# Designing a minibinder against a MOSC domain protein

The target is a MOSC domain-containing protein from Litorivicinus lipolyticus.

Target sequence: MSIDGLWVYPLKSGAGRALQSATLDRLGVSGDRAFVLTDADGRFLSARADPRISQISFDGQHFSRHGQPSPPLAWAPGAGDVSIWARQQPGQCAADEVNAWFSQTLGRTALLWRLPAEAGLHFGDSNPVMVLYQATVDAIQLALGRPFGAEQLRPNILLSGGQAFAESELGPLSFDGVTLEPVEPCTRCKMINLTPGAEAYPESLDVSRALKSLDVDFVAGMHYRVLTAGTIRR

Starting binder sequence: SIEDIQEALRRYLIERLERLLRRVQAGRYSNRDLDRIMQLLDDAGDPRLNKYIDEIQRAARDPDPDRQRRRLIAILREALRILRQ

Computed backbone of the complex, before any changes:
Amino acid sequence: MSIDGLWVYPLKSGAGRALQSATLDRLGVSGDRAFVLTDADGRFLSARADPRISQISFDGQHFSRHGQPSPPLAWAPGAGDVSIWARQQPGQCAADEVNAWFSQTLGRTALLWRLPAEAGLHFGDSNPVMVLYQATVDAIQLALGRPFGAEQLRPNILLSGGQAFAESELGPLSFDGVTLEPVEPCTRCKMINLTPGAEAYPESLDVSRALKSLDVDFVAGMHYRVLTAGTIRR
Amino acid sequence: SIEDIQEALRRYLIERLERLLRRVQAGRYSNRDLDRIMQLLDDAGDPRLNKYIDEIQRAARDPDPDRQRRRLIAILREALRILRQ
């Protein structure tokens, strides 16, 4: 079993970035969900609220949408609070010119936040590494009858081999001294119908229909936690 | 059909919310369970449920665990009533 792909998702609900190597620690893939957008009240804005958030990429220095880069990142002094569903956690808000860029490109108030220094947290879920078989992607593509890429399921690690939808049977993983422990199946919501880069959700719910026809209780992938930190390579 | 998949997704959401309601009723729930409840309600895409998402977020901040639990039960029962229509 080999690694066919690695991804990080710097902005929560934002575009993924493919990697040749990933550094993992207890918080997951380095840089994963390091940033979040909120409304004026500090409440999380997801791609469910605005699918165009999934178009926003990060290259390590600038965010971009439709090829238009953000200003250089700068941060307001002090910490504030970010609400992500039922969670409250600290964050540092971006400077006004950066927030203006996000608000302009999304046509609504949107404030960018990062983790404060030494927070030991990220804006993602508590089981931060999503593992997926290429065979699962291939089965969905076959059921759809059209191209379908792994990135639409937002994995961190894509594995060759295995059987479609058998990630929950895979057990512990070890790559290059990094060890991962399985936690729970990844249940999929209607968000999987959002093609990366799309302006809006398709009305057909085709991917959800494919999962239903495959009789997998809307599961695709497995959430893992990191036991032994290190760097893995594809 | 589209109607069949919409019904299947609705039944899936109801089943998952009912399981989480039983955990809340038993007093055996966490903030992770509340995150999941809010995500499921958002996944439904029903504007009538948006106020319940907000109410759950506010209830999650209630420091009195018995009052929090009672508020969450009431909210979930109303959200399920709407979904079952």
């Amino acid at each position: 079993m080999s690694i066919d792909g690695l991804w990080v998702y710097p902005l929560k609900s934002g575009a993924g970035r493919a990697l040749q190597s990933a550094t993992l620690d207890r918080l997951g893939v380095s840089g994963d969900r390091a940033f979040v957008l909120t409304d004026a009240d500090g409440r999380f804005l997801s791609a469910r609220a605005d699918p165009r958030i999934s178009q926003i990429s990060f290259d390590g220095q600038h965010f971009s949408r439709h090829g238009q880069p953000s200003p250089p990142l700068a941060w307001a002094p002090g910490a504030g609070d970010v609400s992500i569903w039922a969670r409250q956690q600290p964050g540092q808000c971006a400077a006004d010119e950066v927030n203006a860029w996000f608000s302009q490109t999304l046509g609504r108030t949107a404030l960018l936040w990062r983790l404060p220094a030494e927070a030991g947290l990220h804006f993602g879920d508590s089981n931060p590494v999503m593992v997926l078989y290429q065979a699962t992607v291939d089965a969905i593509q076959l059921a759809l009858g059209r191209p379908f890429g792994a990135e639409q399921l937002r994995p961190n690690i894509l594995l060759s081999g295995g059987q479609a939808f058998a990630e929950s049977e895979l057990g512990p993983l070890s790559f290059d001294g990094v060890t991962l422990e399985p936690v729970e199946p990844c249940t999929r919501c209607k968000m999987i119908n959002l093609t990366p880069g799309a302006e809006a959700y398709p009305e057909s719910l085709d991917v959800s229909r494919a999962l239903k026809s495959l009789d997998v209780d809307f599961v695709a992938g497995m959430h893992y936690r990191v036991l032994t930190a290190g760097t893995i390579r594809r | 059909s589209i109607e069949d998949i919409q019904e299947a997704l609705r039944r899936y959401l109801i089943e998952r919310l009912e399981r989480l309601l039983r955990r809340v009723q038993a007093g055996r729930y966490s903030n992770r369970d509340l995150d999941r409840i809010m995500q499921l309600l958002d996944d439904a895409g029903d504007p009538r449920l948006n106020k319940y998402i907000d109410e759950i977020q506010r209830a999650a901040r209630d420091p009195d665990p018995d009052r929090q639990r009672r508020r969450l039960i009431a909210i979930l029962r109303e959200a399920l009533r709407i979904l079952r229509q």

All structures and changes in binding described here are computed predictions, not measurements.

## Step 1: p.Asn31Gln

Here is the prediction for p.Asn31Gln: binding is up on the starting design. Asn31, in the binder's second helix, only grazes target Ala86. Glutamine carries the same amide one methylene farther out, and it hydrogen-bonds to the Ala86 backbone while resting against target Arg87. The extra reach probably explains the gain. This variant becomes the baseline, the best design so far, on which further replacements are made.

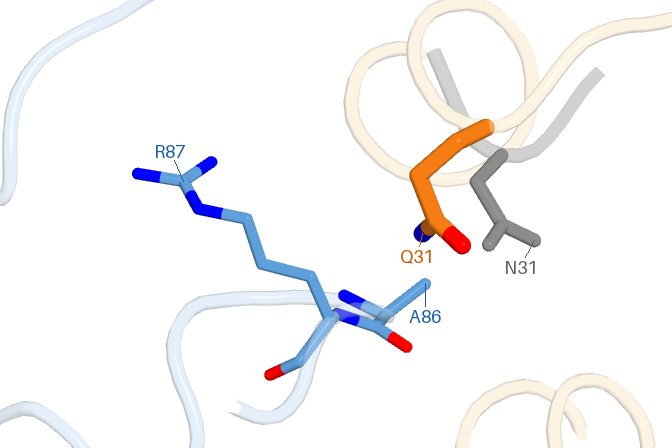
The p.Asn31Gln replacement beside target Ala86 and Arg87, with the old side chain in gray, the new one in orange and target residues in blue. Each close-up shows one of several predicted models, with close polar atoms joined by dashes; the text counts only contacts that most of the models share.

## Step 2: p.Tyr12Phe/p.Asp35Trp/p.Arg61His

Predicted affinity following p.Tyr12Phe/p.Asp35Trp/p.Arg61His turns out far lower. In helix 2, binder Asp35 lies against target Trp85, hydrogen-bonds to the Ala86 backbone and forms a salt bridge with Arg87. Tryptophan offers only packing there, and binder Gln31 also loses its new contacts. Binder Phe12 adds a contact with target Thr187, while position 61 stays marginal. The lost aspartate is the likeliest cause, though it is not tested alone. The baseline stands.

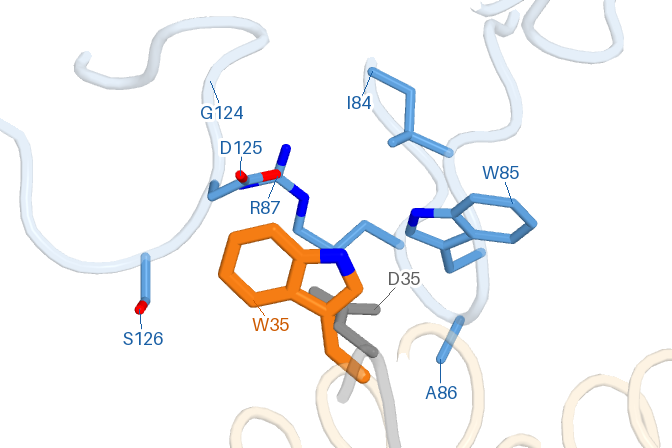
The p.Asp35Trp replacement with target Trp85, Ala86, Arg87 and Ser126.

## Step 3: p.Arg36Phe

The p.Arg36Phe variant's modelled grip on the target is looser than the baseline's. Binder Arg36, in helix 2, pairs with the carboxylate of target Glu184. Phenylalanine instead settles against target Thr187 and Cys189, and helix 1 loses contacts, including the salt bridge from binder Arg16 to target Asp217. The new packing apparently cannot repay the lost charge pairs, so Arg36 stays.

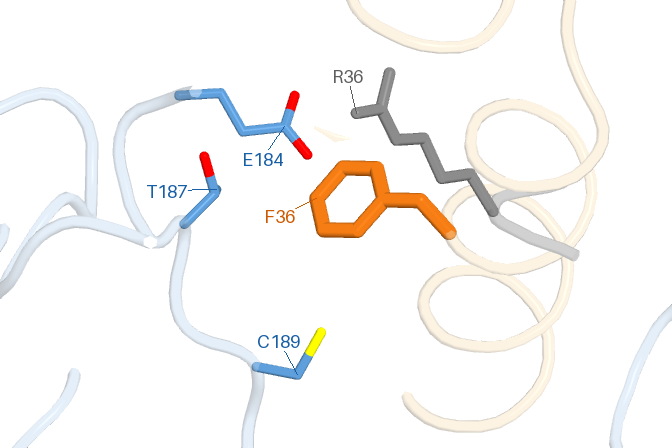
The p.Arg36Phe replacement with target Glu184, Thr187 and Cys189.

## Step 4: p.Asp54Phe

With the baseline as reference, computed affinity following p.Asp54Phe decreases sharply. Binder Asp54, in helix 3, forms a salt bridge with target Arg43. Phenylalanine still touches that arginine but cannot balance its charge, which suggests that contact alone is not enough here. Asp54 is kept.

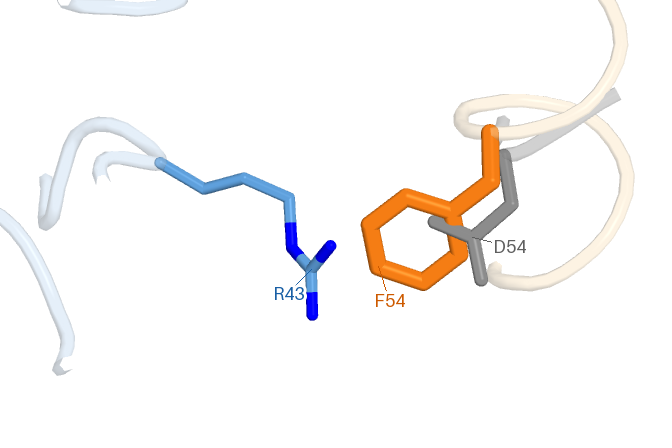
The p.Asp54Phe replacement beside target Arg43.

## Step 5: p.Ala8Val

After p.Ala8Val, the binder is expected to show roughly the baseline's affinity. Ala8, in helix 1, touches target Lys212. The larger valine also reaches target Phe218, but binder Ile5 loses its own contact with that ring. Packing seems to be redistributed with little net benefit, and the replacement is not adopted.

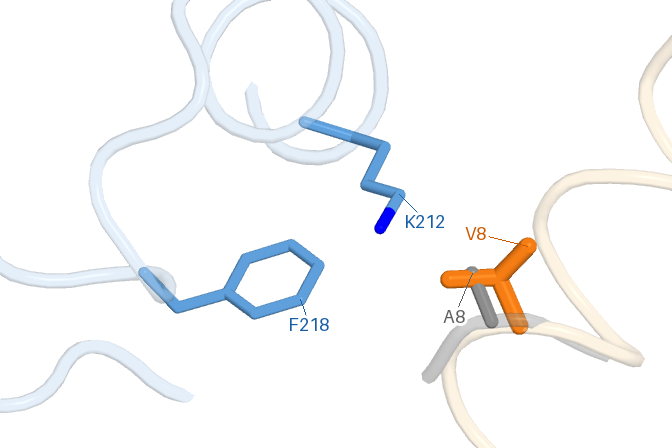
The p.Ala8Val replacement with target Lys212 and Phe218.

## Step 6: p.Leu34Val/p.Asp43Glu/p.Arg61Ala

The prediction for p.Leu34Val/p.Asp43Glu/p.Arg61Ala is that binding is about flat. In helix 2, binder Val34 sits against target Ala86, which leucine only brushes, and binder Glu43 preserves both the negative charge and the contact with target Cys189. In helix 3, alanine removes Arg61's faint contact with target Gln88. These modest changes appear tolerated, although opposing effects could cancel. None is carried forward.

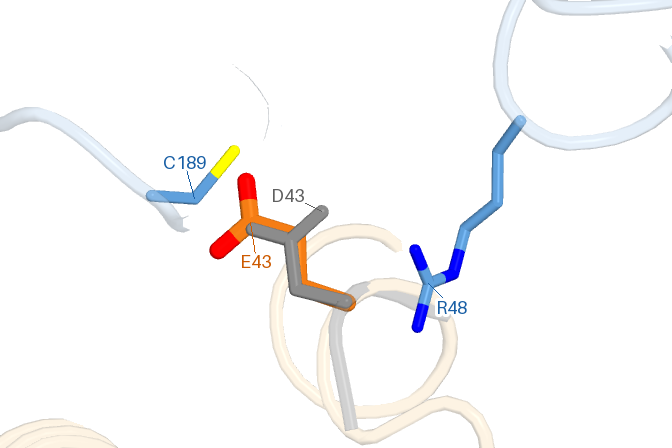
The p.Asp43Glu replacement with target Arg48 and Cys189.

## Step 7: p.Asp35Trp/p.Asp46Tyr/p.Arg61Tyr

Computed affinity following p.Asp35Trp/p.Asp46Tyr/p.Arg61Tyr turns out much lower. The variant cannot be placed reliably on the target, so its contacts are unknown. In the baseline, binder Asp46 sits in a loop without a steady partner and Arg61 is peripheral, whereas Asp35 engages target Trp85, Ala86 and Arg87. Suspicion again falls on Trp35, without proof, and the baseline is unchanged.

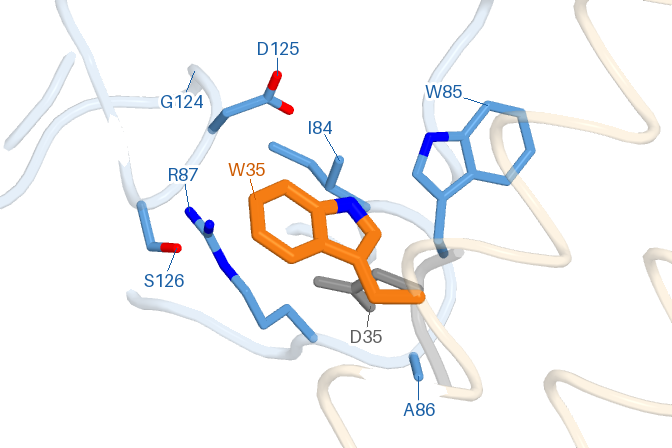
The p.Asp35Trp replacement shown with target Trp85, Ala86, Arg87 and Asp125.

## Step 8: p.Ile5Trp

The p.Ile5Trp variant's predicted hold on the target is looser than before. Binder Ile5, in helix 1, nestles among target Leu205, Ser208, Arg209, Lys212 and Phe218. Tryptophan gives up Leu205 and Phe218, and binder Leu9 and Tyr12 lose contacts farther along the helix. The bulky indole may keep the helix from seating closely. Ile5 remains in the baseline.

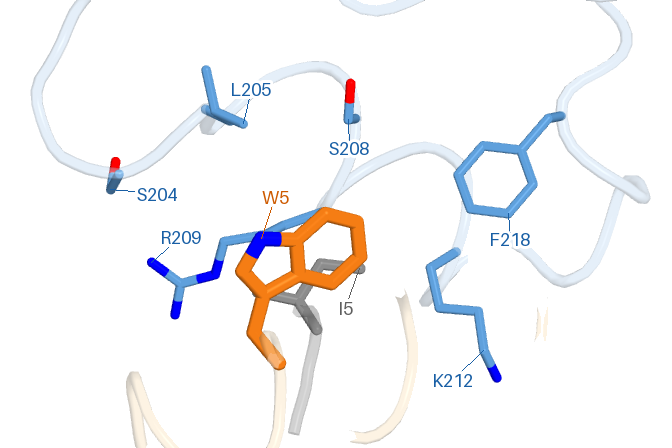
The p.Ile5Trp replacement among target Leu205, Ser208, Arg209, Lys212 and Phe218.

## Step 9: p.Asp43Leu

Relative to the baseline, modelled affinity following p.Asp43Leu decreases greatly. Binder Asp43 touches target Cys189 and, in the starting model, also forms a salt bridge with target Arg48. The leucine variant yields no trustworthy arrangement to inspect. Since leucine is similar in shape but uncharged, and glutamate is tolerated within step 6, the site probably needs a carboxylate. Asp43 stays.

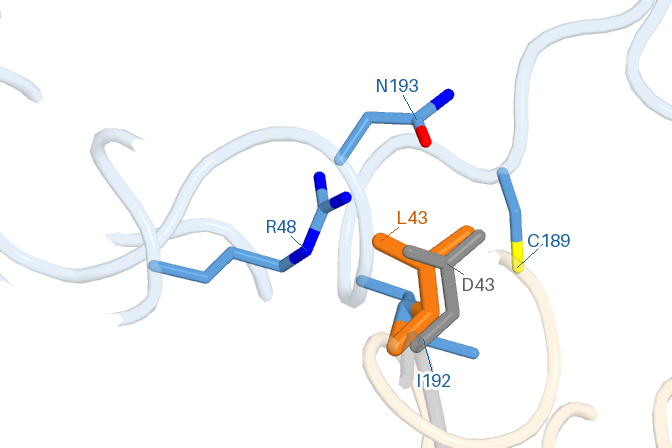
The p.Asp43Leu replacement with target Arg48, Cys189, Ile192 and Asn193.

## Step 10: p.Tyr12Leu

After p.Tyr12Leu, the binder is predicted to show near parity in affinity with the baseline. Tyr12, in helix 1, leans on target Asp217 and Phe218. Leucine keeps Phe218 and trades Asp217 for Thr187, while binder Arg16 likewise exchanges its Asp217 salt bridge for contact with Thr187. Gains and losses seem to balance, so an aromatic ring looks dispensable here. The baseline stands.

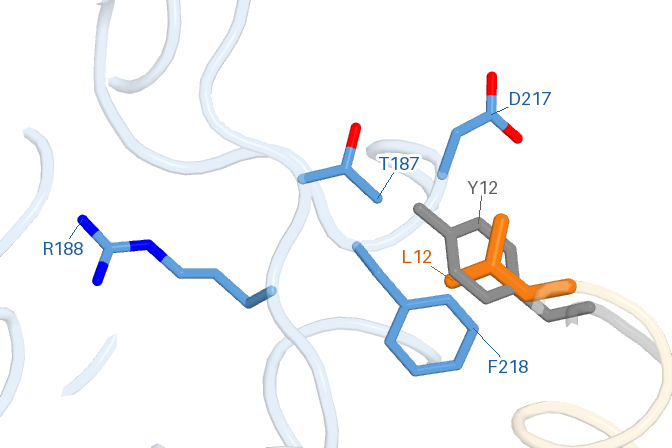
The p.Tyr12Leu replacement with target Thr187, Asp217 and Phe218.

## Step 11: p.Ser1Glu/p.Asp35Trp/p.Asp43Lys

Here is the prediction for p.Ser1Glu/p.Asp35Trp/p.Asp43Lys: binding is far down. At the binder's amino terminus, Glu1 gains a salt bridge with target Arg209, but the whole binder shifts. Trp35 lies away from target Trp85 and Arg87, against Phe123, Val183, Glu184 and His223, and binder Lys43 meets target Thr187 instead of Cys189. Removing both acidic anchors from helix 2 plausibly causes the shift. Nothing is kept.

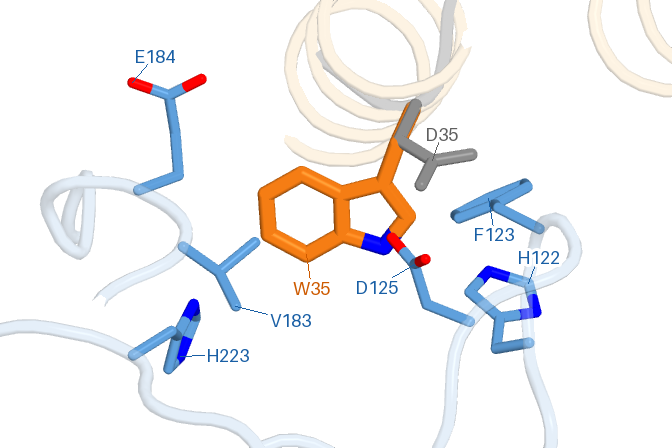
The p.Asp35Trp replacement, with the old binder laid onto the new pose, near target Phe123, Val183, Glu184 and His223.

## Step 12: p.Ser1Glu/p.Gln39Ser/p.Asp54Ile

Predicted affinity following p.Ser1Glu/p.Gln39Ser/p.Asp54Ile turns out far lower. This time binder Glu1 finds no lasting partner, and Ser39, in helix 2, retains glutamine's contact with target Trp85. The clearest loss is at binder position 54, where isoleucine reduces the salt bridge with target Arg43 to a glancing touch. That echoes step 4, although the other replacements may contribute. The baseline is retained.

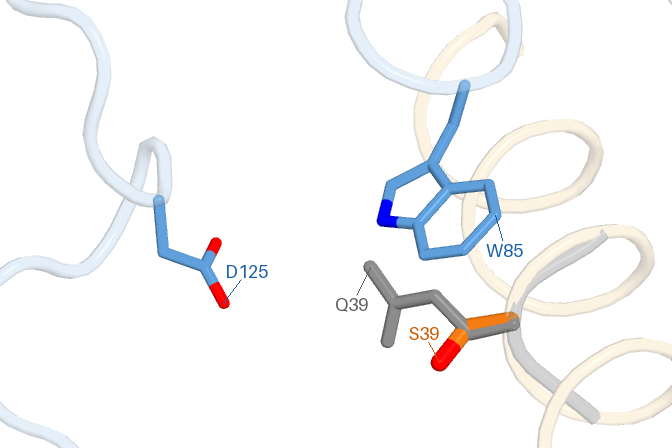
The p.Gln39Ser replacement with target Trp85 and Asp125.

## Step 13: p.Arg16Ser/p.Arg36Asp/p.Asp54Asn

The p.Arg16Ser/p.Arg36Asp/p.Asp54Asn variant's computed grip is much looser than before. In the baseline, binder Arg16, Arg36 and Asp54 pair with target Asp217, Glu184 and Arg43, respectively. The replacements neutralize positions 16 and 54 and reverse the charge at 36. Lost charge complementarity is a reasonable explanation, but the modelled complex is too uncertain to confirm it. The variant is dropped.

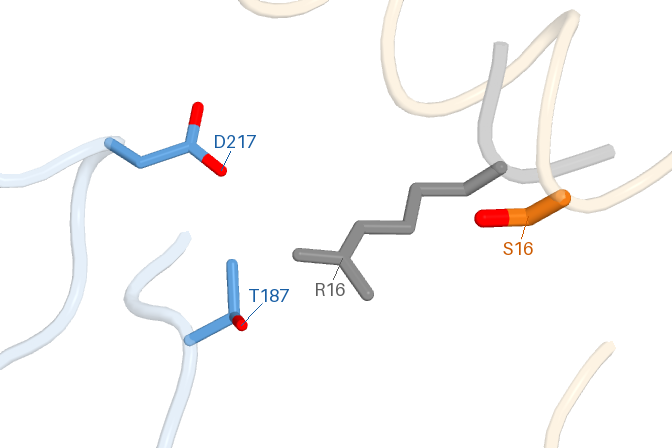
The p.Arg16Ser replacement with target Thr187 and Asp217.

## Step 14: p.Tyr12His

With the baseline as reference, predicted affinity following p.Tyr12His increases. Binder His12 keeps the contact with target Phe218 and hydrogen-bonds to the backbone and side chain of target Asp217, against which tyrosine merely rests. Binder Arg16 exchanges its Asp217 salt bridge for contact with target Thr187, just as it does with leucine at position 12. Histidine's hydrogen bonds therefore seem to make the difference. This variant is the new baseline.

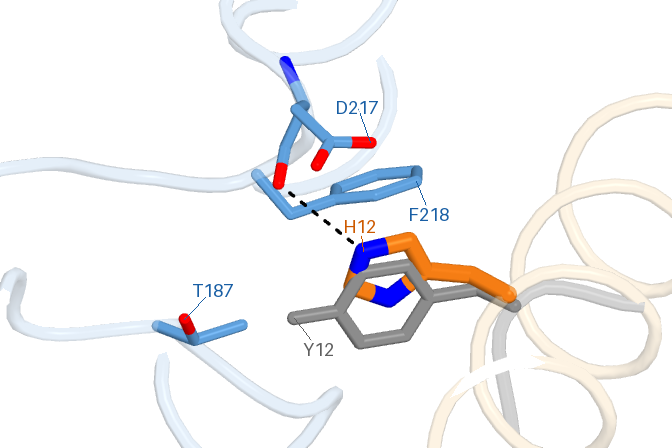
The p.Tyr12His replacement with target Thr187, Asp217 and Phe218.

## Step 15: p.Ile5Val/p.Arg32Lys/p.Gln39Met

After p.Ile5Val/p.Arg32Lys/p.Gln39Met, the binder is expected to roughly match the baseline in affinity. The smaller Val5 loses target Lys212 and Phe218, though binder Ala8 picks up the latter. In helix 2, Lys32 keeps arginine's salt bridge with target Glu184 but not its hydrogen bond to Ser126. Binder Met39 stays on target Trp85 and also reaches Asp125. The exchanges appear to offset one another, and the baseline stands.

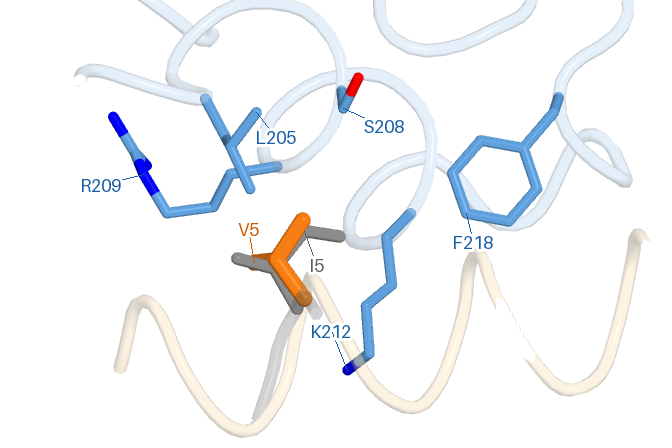
The p.Ile5Val replacement among target Leu205, Ser208, Arg209, Lys212 and Phe218.

## Step 16: p.Ile5Val/p.Arg32Lys/p.Met38Val

The prediction for p.Ile5Val/p.Arg32Lys/p.Met38Val is that binding is up. Binder Val5 behaves as in step 15, and Lys32 pairs with target Glu184 while also touching Ser126. In helix 2, Val38 meets target Trp85 and Ala86, as methionine does, so the contacts do not clearly explain the gain. Valine may pack with less loss of flexibility, but this variant differs from the previous one at both 38 and 39, so Val38 cannot take sole credit. All three replacements enter the baseline.

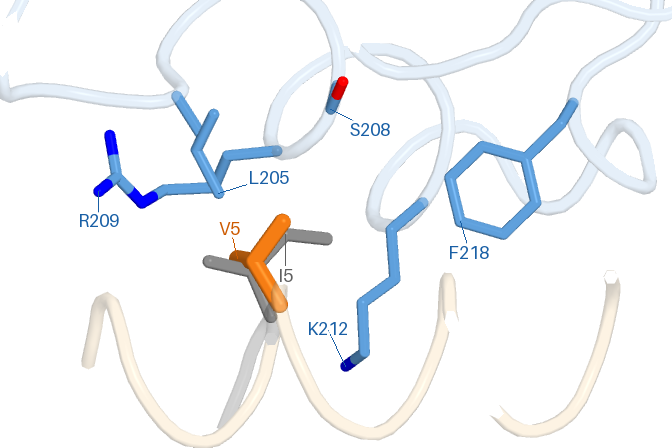
The p.Ile5Val replacement shown with target Leu205, Ser208, Arg209, Lys212 and Phe218.

## Step 17: p.Leu13Tyr/p.Gln39Met/p.Arg58Ser

Modelled affinity following p.Leu13Tyr/p.Gln39Met/p.Arg58Ser turns out higher. In helix 1, Tyr13 just reaches target Lys190, where leucine has no steady contact. Binder Met39 again adds target Asp125 to Trp85, and position 58, in helix 3, stays off the interface. Elsewhere, binder Arg16 regains its salt bridge with target Asp217 and hydrogen-bonds to Thr187, while binder His12 loses its bond to the Asp217 backbone. The benefit may be partly indirect and cannot be assigned to one replacement. All three are kept.

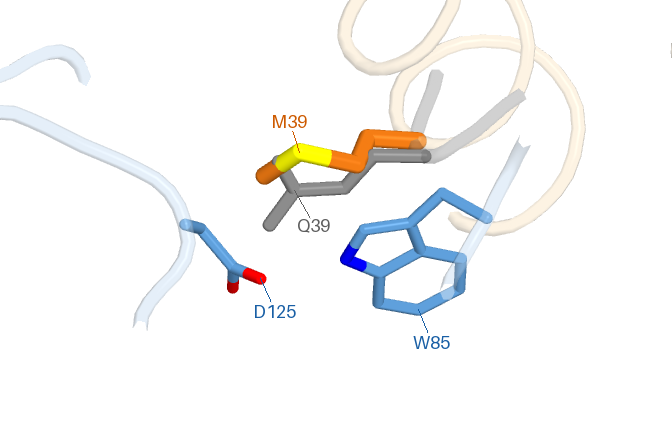
The p.Gln39Met replacement with target Trp85 and Asp125.

## The resulting design

The overall best is the step 17 design, predicted to bind far better than the starting binder. It carries p.Ile5Val/p.Tyr12His/p.Leu13Tyr/p.Asn31Gln/p.Arg32Lys/p.Met38Val/p.Gln39Met/p.Arg58Ser, and its interface is modelled with confidence.

Final binder sequence: SIEDVQEALRRHYIERLERLLRRVQAGRYSQKDLDRIVMLLDDAGDPRLNKYIDEIQSAARDPDPDRQRRRLIAILREALRILRQ

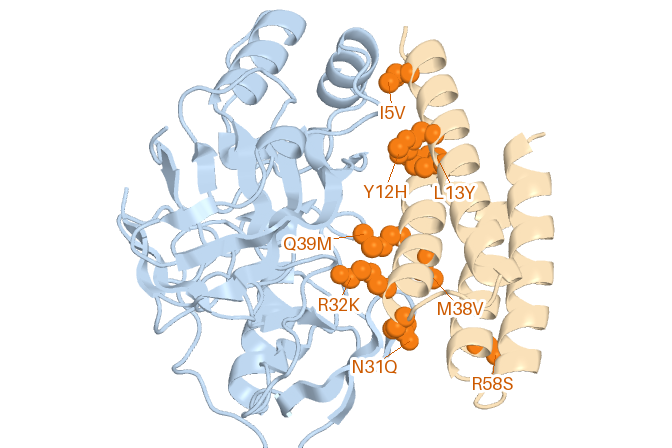
The whole final complex, with the target in pale blue, the binder in pale orange and side chains that differ from the start as orange spheres.

## What this target wants from a binder

The predictions favor a second helix that combines packing with polar bonds along target Trp85, Ala86 and Arg87. Binder Gln31 reaches the Ala86 backbone, Asp35 pairs with Arg87, and Val38 and Met39 lay nonpolar surface against Trp85. From helix 3, Gln57 hydrogen-bonds to the Trp85 backbone.

They also favor matched charges: binder Asp42 and Asp43 facing target Arg48, Arg36 facing target Glu184, and Arg16 facing target Asp217. Binder Asp54 is worth preserving too, although its salt bridge with target Arg43 is not among the final model's contacts.

On helix 1, the favored side chains at positions 5, 8 and 9 are aliphatic and modest in size, covering the patch around target Leu205, Lys212 and Phe218. Histidine fares best of the residues tried at position 12, though only its packing against Phe218 persists in the final model.

The predictions argue against tryptophan at binder position 5 and against hydrophobic substitutes for the charges at 36, 43 and 54. Every variant with tryptophan at 35 also fares much worse, always in company with other replacements. On this surface, preserving charge pairs and refining the fit is favored over adding bulk.